Substitutions in a minibinder against a Burkholderia AraC effector-binding domain

A phenylalanine in a loop of the target lies where two helices of the starting binder meet its surface. The target is an AraC effector-binding domain-containing protein from Burkholderia, possibly a single domain of it, and the binder is a 63-residue minibinder. All structures and binding outcomes here are predictions from a modelled interface, not measurements.

Target sequence: MTEYRVEIRQARAIDVLAVDHVGPYPEINRAFDTLSAWIGERGLFGPETQCIGIFHDDPHTTPAEQLHAQACFALGPATASINVTPPVTHAAIAGGEHAVLVHRGPYADLQQAYDWLYGTWLPNSGRESADAPPFELYLNSPADTQPADLVTEIHVPLR

Starting binder sequence: HLPLKELNRRLFRIVEKGGDPEAFEELLKVAANEEDREMLRRVRKKLIKIFEIIDDASGESFR

Backbone model:
Amino acid sequence: MTEYRVEIRQARAIDVLAVDHVGPYPEINRAFDTLSAWIGERGLFGPETQCIGIFHDDPHTTPAEQLHAQACFALGPATASINVTPPVTHAAIAGGEHAVLVHRGPYADLQQAYDWLYGTWLPNSGRESADAPPFELYLNSPADTQPADLVTEIHVPLR
Amino acid sequence: HLPLKELNRRLFRIVEKGGDPEAFEELLKVAANEEDREMLRRVRKKLIKIFEIIDDASGESFR
């Protein structure tokens, strides 16, 4: 049995560039490929770049072909000032309190963590989720690292 | 010498194609100064991690 731990953090707002993905969540890499090419062709990647996935829909209640997610990169303080062209858009992650689960393991195991967060932790926490989607911050692991060593922060914005 | 934005664009292409160390060393030679070379080293490390994330997302990423 995997033991999950949640901490409540005060988070800063994060401006991102995004590409929308509609369809099965495993296919979000297509949106990441499109966005990374757009940013890279313009020389906009920097050392402070953060890789983020925003997941708007619950796979348990939304058909796979209708799931909406956003592949995102935060490029630092000037992100909101970058002029974009379709399919790249601006988006923002609101600051405030976030419930944060630091997940260690393969991405295939992430849904189990979400199910626990929303089904067990949140109902027993005395807190309510904000009217904002959860998101994943990929901290990544070194090259040649096994999936068991991946580190992902799951953030649930709180009211 | 090339401006940092163009160096970053070319760096992206090098890493996208597998990160050839010789191509990266040649890129460093056209940087204007050591500050730009150090920035390129930092961006290279970040890009390698980003491509790992994207590749892992396509392979095992599901929810």

That phenylalanine is target F45. Binder helix 1 lies along target S36 to F45, helix 3 runs from the F45 loop toward target Y138, and the C-terminal tail reaches target Y25, Y107 and Y114. Each step modifies the incumbent, the best design so far, and is compared with it.

1. For I to A at position 50, we expect binding far weaker than the incumbent's. The isoleucine, in helix 3, rests against target F45, T49 and F73, whereas the alanine variant cannot be placed reliably on the target. A methyl group is probably too small to fill this largely aromatic patch. The incumbent stays.

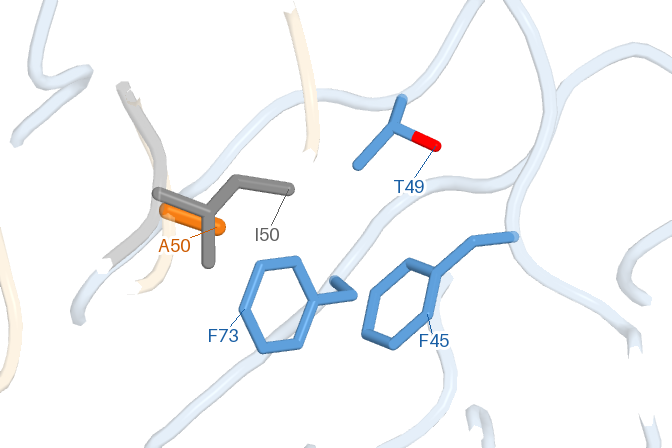
I to A at binder position 50, with the old side chain gray, the new one orange, and target F45, T49 and F73 blue. Only one of the repeated predictions is pictured each time, with dashes for its possible hydrogen bonds; the text counts only contacts that most of the models share.

2. K to R at position 5 is predicted to strengthen binding. The helix 1 lysine only grazes target R42, G43 and L44. Arginine settles against G43, and binder R9 gains a hydrogen bond to the backbone of target E41, suggesting a better seated helix. The variant becomes the incumbent.

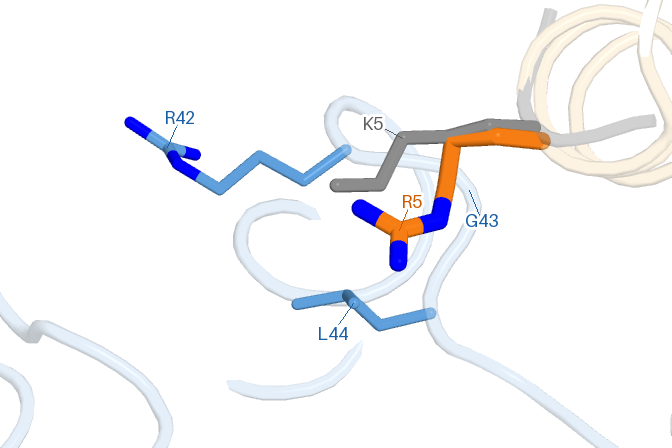
K to R at binder position 5, beside target R42, G43 and L44.

3. F to L at position 12, with E to V at position 60, probably impairs modelled binding severely. In helix 1, the phenylalanine covers target S36, A37, G40 and F45, but leucine reaches only G40. Tail position 60 touches target Y107 either way. Losing the ring is the likelier cause, although this step does not separate the substitutions. Neither is kept.

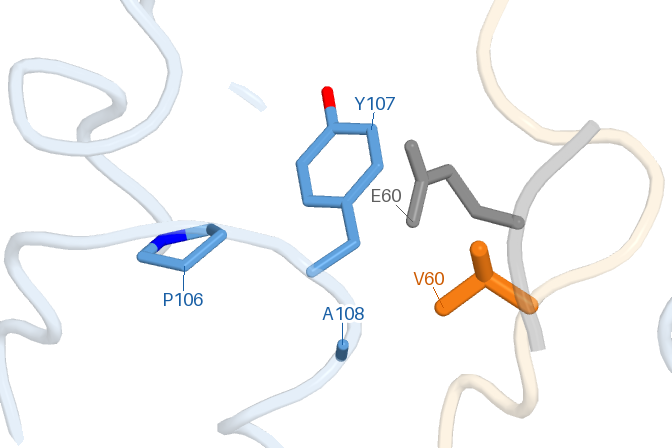
E to V at binder position 60, beside target P106, Y107 and A108.

4. For predicted binding, K to Y at position 46 is strongly detrimental. The helix 3 lysine lies against target P47 and T49 and hydrogen bonds to the T49 backbone. With tyrosine, no dependable binding arrangement emerges. A rigid ring may fit poorly where a slender, flexible chain follows the target loop. Lysine is retained.

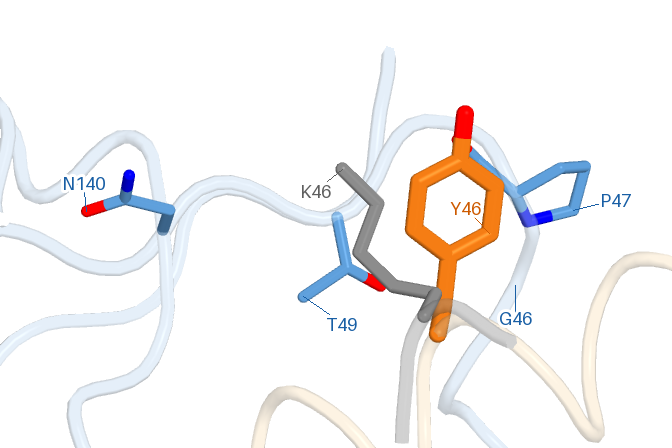
K to Y at binder position 46, with target G46, P47, T49 and N140.

5. According to the prediction, the variant with R to I at position 42 binds worse than the incumbent. Both side chains reach from helix 3 to target P47, but isoleucine cannot form the salt bridge to target E48. Binder K46 also loses its packing against target T49, and binder K49 moves from target N140 to S141. The lost charge pair plausibly contributes, and arginine stays.

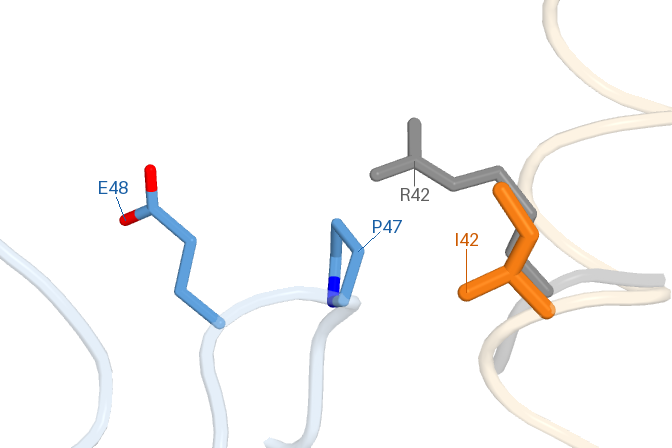
R to I at binder position 42, beside target P47 and E48.

6. L to Q at position 47 and F to Y at position 62 leave predicted binding about as it is. Glutamine preserves the helix 3 contact with target F45. In the tail, tyrosine keeps target Y25, F55, L110 and E136 but gives up I28 and Y138. Added contacts, including a backbone hydrogen bond from binder K49 to target S141, may compensate. The incumbent stands.

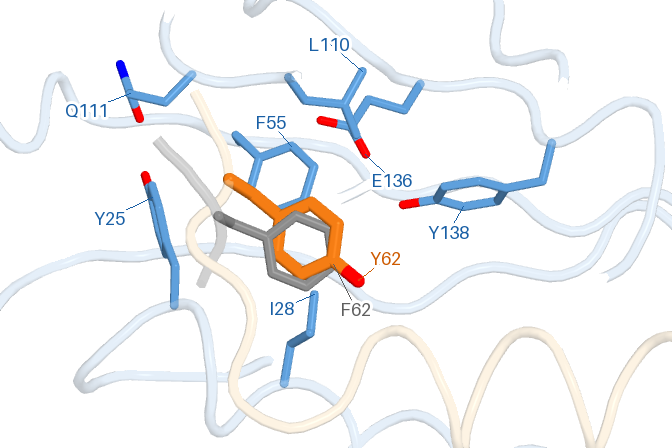
F to Y at binder position 62, among target Y25, I28, F55, L110, E136 and Y138.

7. For A to E at position 57 with R to H at position 63, we expect binding on par with the incumbent's. Glutamate loses the alanine's contact with target Y107, while histidine keeps target P59 and Y114 and exchanges Q111 for F55. The tail appears able to rearrange at little cost. Neither substitution is carried forward.

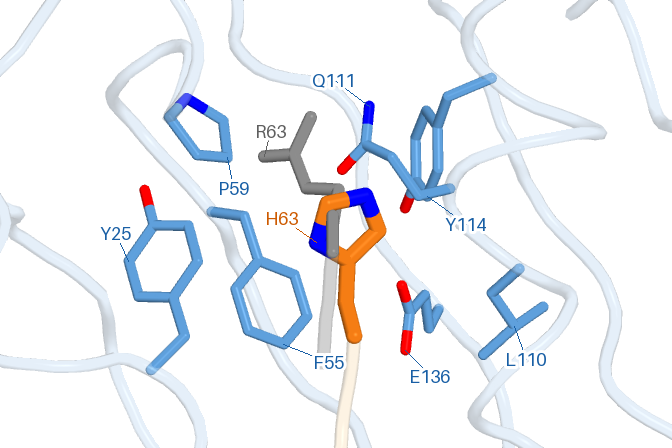
R to H at binder position 63, with the old binder overlaid on the new pose, near target F55, P59, Q111 and Y114.

8. M to F at position 39 and V to L at position 43 are together predicted to strengthen binding. These helix 3 positions keep their partners: target P47 for the first, F45 and G46 for the second. Binder N8 gains hydrogen bonds to the backbone of target G43 and F45. The larger side chains may fit the loop more snugly, but neither can be credited alone. Both join R5 in the new incumbent.

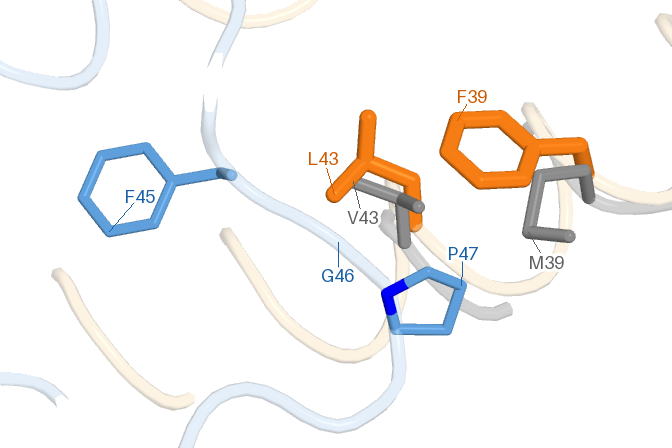
M to F at binder position 39 and V to L at position 43, with target F45, G46 and P47.

9. E to I at position 60, with F to A at position 62, probably makes little difference to modelled binding. Isoleucine touches target Y107 and Y138, without the glutamate's P106 contact or its hydrogen bond to the Y107 backbone. Alanine forfeits the ring's packing against target I28, N29, F32, Y107 and Y138. The contacts do not explain why this costs so little. The incumbent is unchanged.

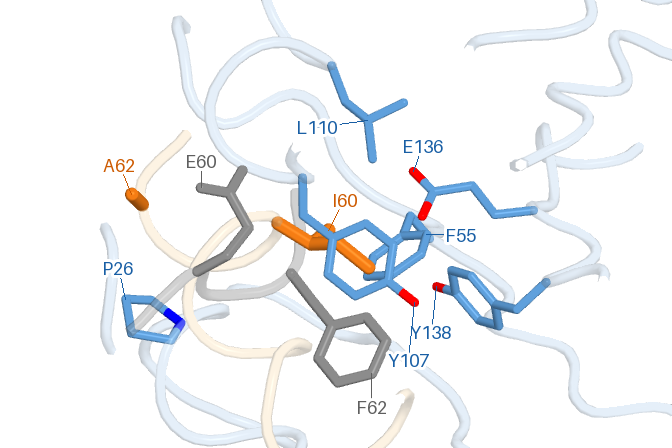
E to I at binder position 60 and F to A at position 62, with the old binder overlaid on the new pose, near target Y107 and Y138.

10. For predicted binding, E to R at position 52 with E to N at position 60 is roughly neutral. Binder E52, in helix 3, hydrogen bonds to target S141 and touches A143, but sits near the like-charged D144. Arginine contacts target T145 instead, and asparagine at 60 retains only packing against target Y107. Relief of repulsion may offset the lost hydrogen bonds. Neither is adopted.

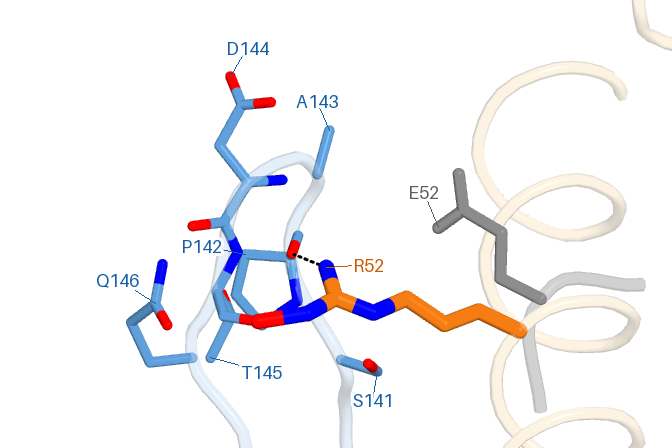
E to R at binder position 52, beside target S141 through Q146.

11. According to the prediction, the variant with I to P at position 54 binds worse than the incumbent. The isoleucine, near the end of helix 3, meets target F32, whereas proline finds no lasting partner. The tail also loses its contact with target I28 and its hydrogen bond to Q111. Lost hydrophobic packing and a distorted helix could both contribute. Isoleucine stays.

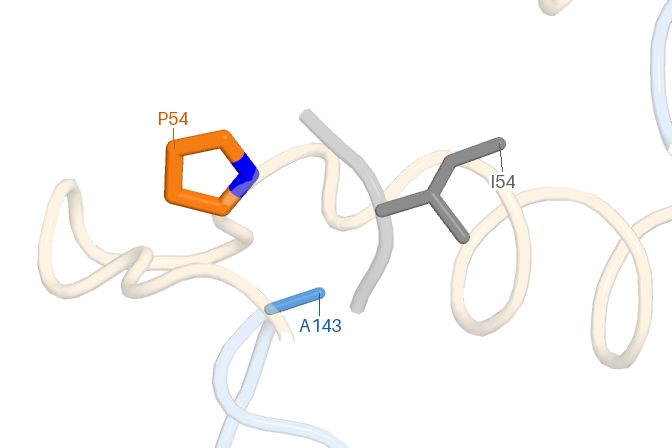
I to P at binder position 54, with the old binder overlaid on the new pose, near target A143.

12. I to P at position 53 greatly weakens predicted binding. The isoleucine nestles against target C51, Y138, N140 and S141, and proline holds none of them. The binder shifts, and its N8 loses the hydrogen bond to target G43. Proline lacks a backbone amide hydrogen, so it may disrupt helix 3 as well as remove an anchor. It is discarded.

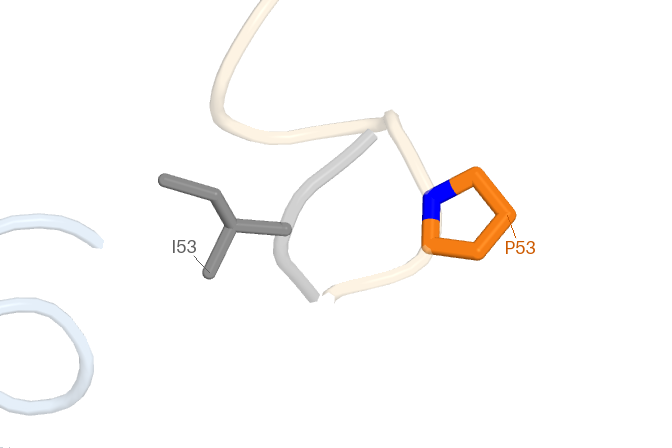
I to P at binder position 53, with the old binder overlaid on the new pose and no target residue near enough to draw.

13. For R to L at position 13 with K to Y at position 46, we expect binding far weaker than the incumbent's. Position 13, in helix 1, loses only a marginal contact with target E41. Tyrosine keeps the backbone hydrogen bond to target T49 but leaves P47, and binder I50 parts from T49. Given step 4, tyrosine is probably the main cause. The incumbent remains.

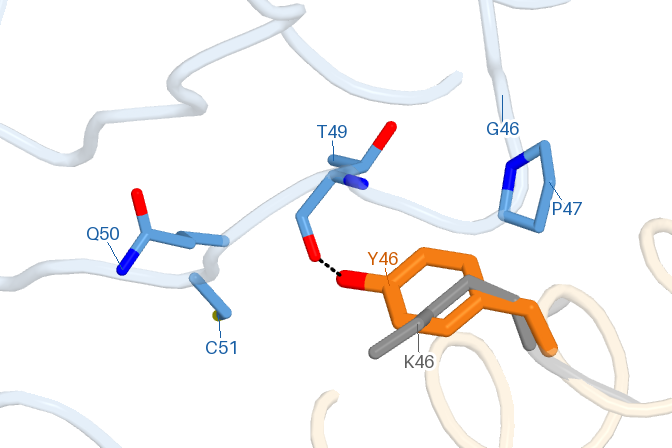
K to Y at binder position 46, with target G46, P47, T49, Q50 and C51.

14. D to Y at position 55 and E to I at position 60 are predicted to leave binding essentially unchanged. Neither residue at 55, at the end of helix 3, engages the target consistently. Isoleucine still touches target Y107, and binder F62 loses target I28 and Y138, again suggesting that these tail contacts contribute little. Neither substitution is kept.

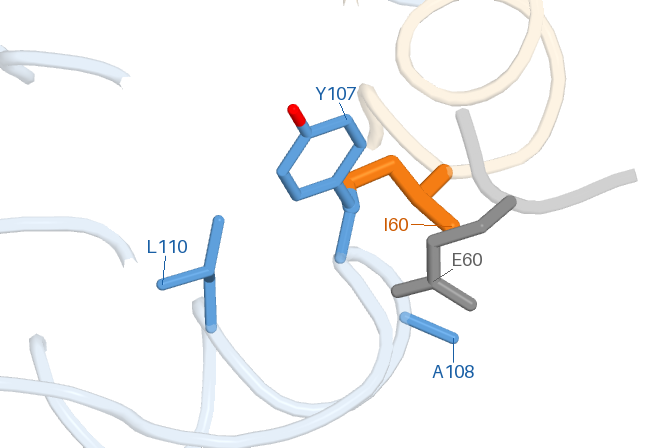
E to I at binder position 60, with the old binder overlaid on the new pose, near target Y107, A108 and L110.

15. F to Q at position 12 probably impairs modelled binding severely. Glutamine still touches target G40 and F45 and adds hydrogen bonds to the backbone of S36 and G40, but the packing against S36 and A37 disappears. Binder R5 also loses its hydrogen bond to the target R42 backbone. Taken with the leucine in step 3, this suggests a surface that prefers a broad aromatic ring. Phenylalanine is retained.

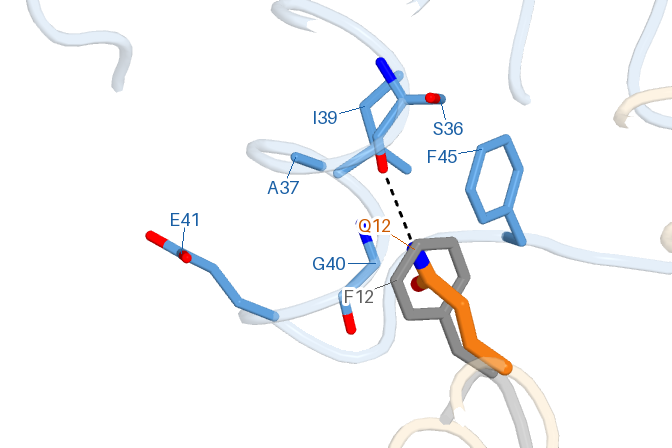
F to Q at binder position 12, with target S36, A37, G40 and F45.

16. For predicted binding, E to I at position 60 alone is about neutral. Packing against target Y107 persists, while the backbone hydrogen bond and the P106 contact go. Binder R63 also loses its hydrogen bond to target Q111 and its salt bridge to E136. Polar bonds on a mobile tail may gain little over bonds to water. The incumbent holds.

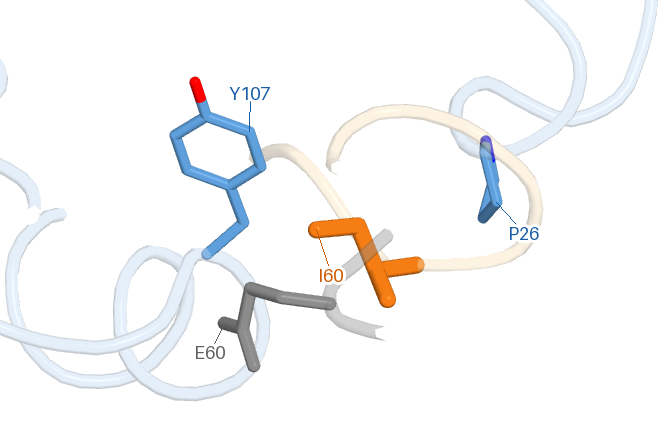
E to I at binder position 60, with the old binder overlaid on the new pose, near target P26 and Y107.

17. According to the prediction, the variant with A to G at position 57 binds much as the incumbent does. Neither residue at this tail position maintains contact with the target, so removing the methyl group presumably sacrifices little. Alanine stays.

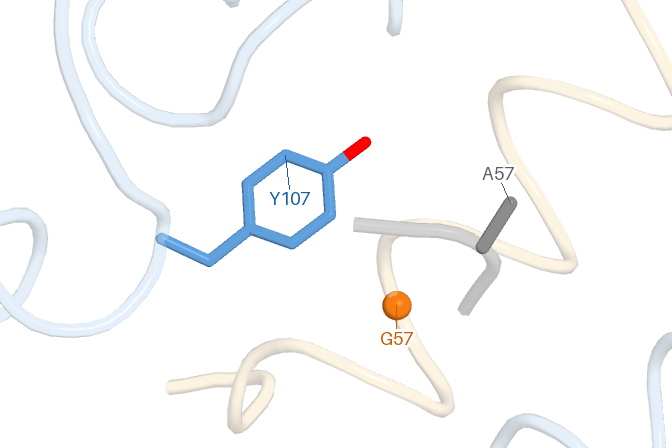
A to G at binder position 57, with the old binder overlaid on the new pose, near target Y107.

18. S to A at position 61 and R to M at position 63 leave predicted binding roughly as it is. Position 61 only brushes the target around Y107 in either form. Methionine keeps target Y25 and Y114, but trades the L110 contact, Q111 hydrogen bond and E136 salt bridge for packing against F55, P59 and P134 and a backbone hydrogen bond to E136. The exchange appears even, and neither is adopted.

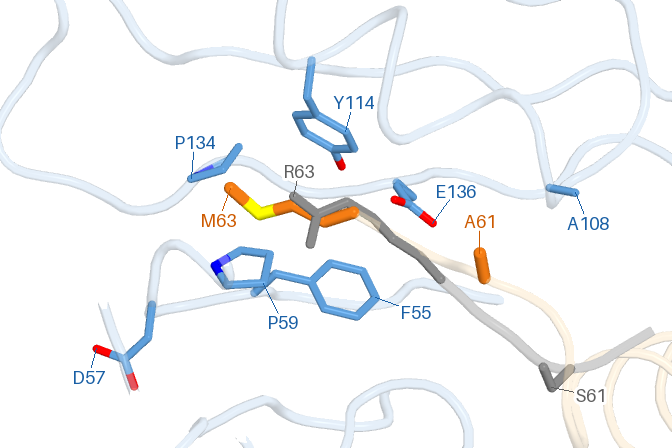
S to A at binder position 61 and R to M at position 63, with the old binder overlaid on the new pose, near target F55, P59, Y114, P134 and E136.

The best design is the incumbent from step 8, carrying K to R at position 5, M to F at position 39 and V to L at position 43. It is predicted to bind far better than the starting design, and its interface is modelled with confidence.

Final binder sequence: HLPLRELNRRLFRIVEKGGDPEAFEELLKVAANEEDREFLRRLRKKLIKIFEIIDDASGESFR

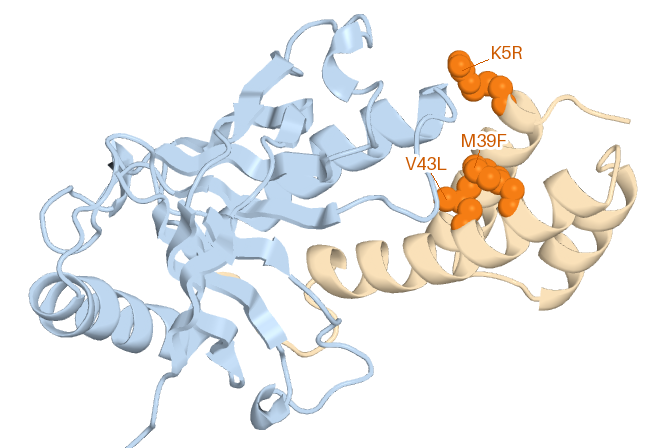
The final complex, with the target pale blue, the binder pale orange and the side chains that differ from the start as orange spheres.

The predictions favor a binder whose helices fit closely around the target loop from G43 to T49. On the binder, this means an aromatic ring at 12, a flexible lysine at 46 and a bulky hydrophobic residue at 50, with isoleucines at 53 and 54 extending the contact to target Y138 and F32. Arginine is preferred to lysine at 5, and phenylalanine at 39 with leucine at 43 is favored as a pair. Arginine is also preferred to isoleucine at 42, although its salt bridge to target E48 is absent from the final model.

The binder's tail accepts varied side chains without predicted gain, however extensive its contacts look. The predictions disfavor shrinking position 50, replacing the ring at 12 even with a hydrogen-bonding side chain, placing tyrosine at 46, and introducing proline at 53 or 54.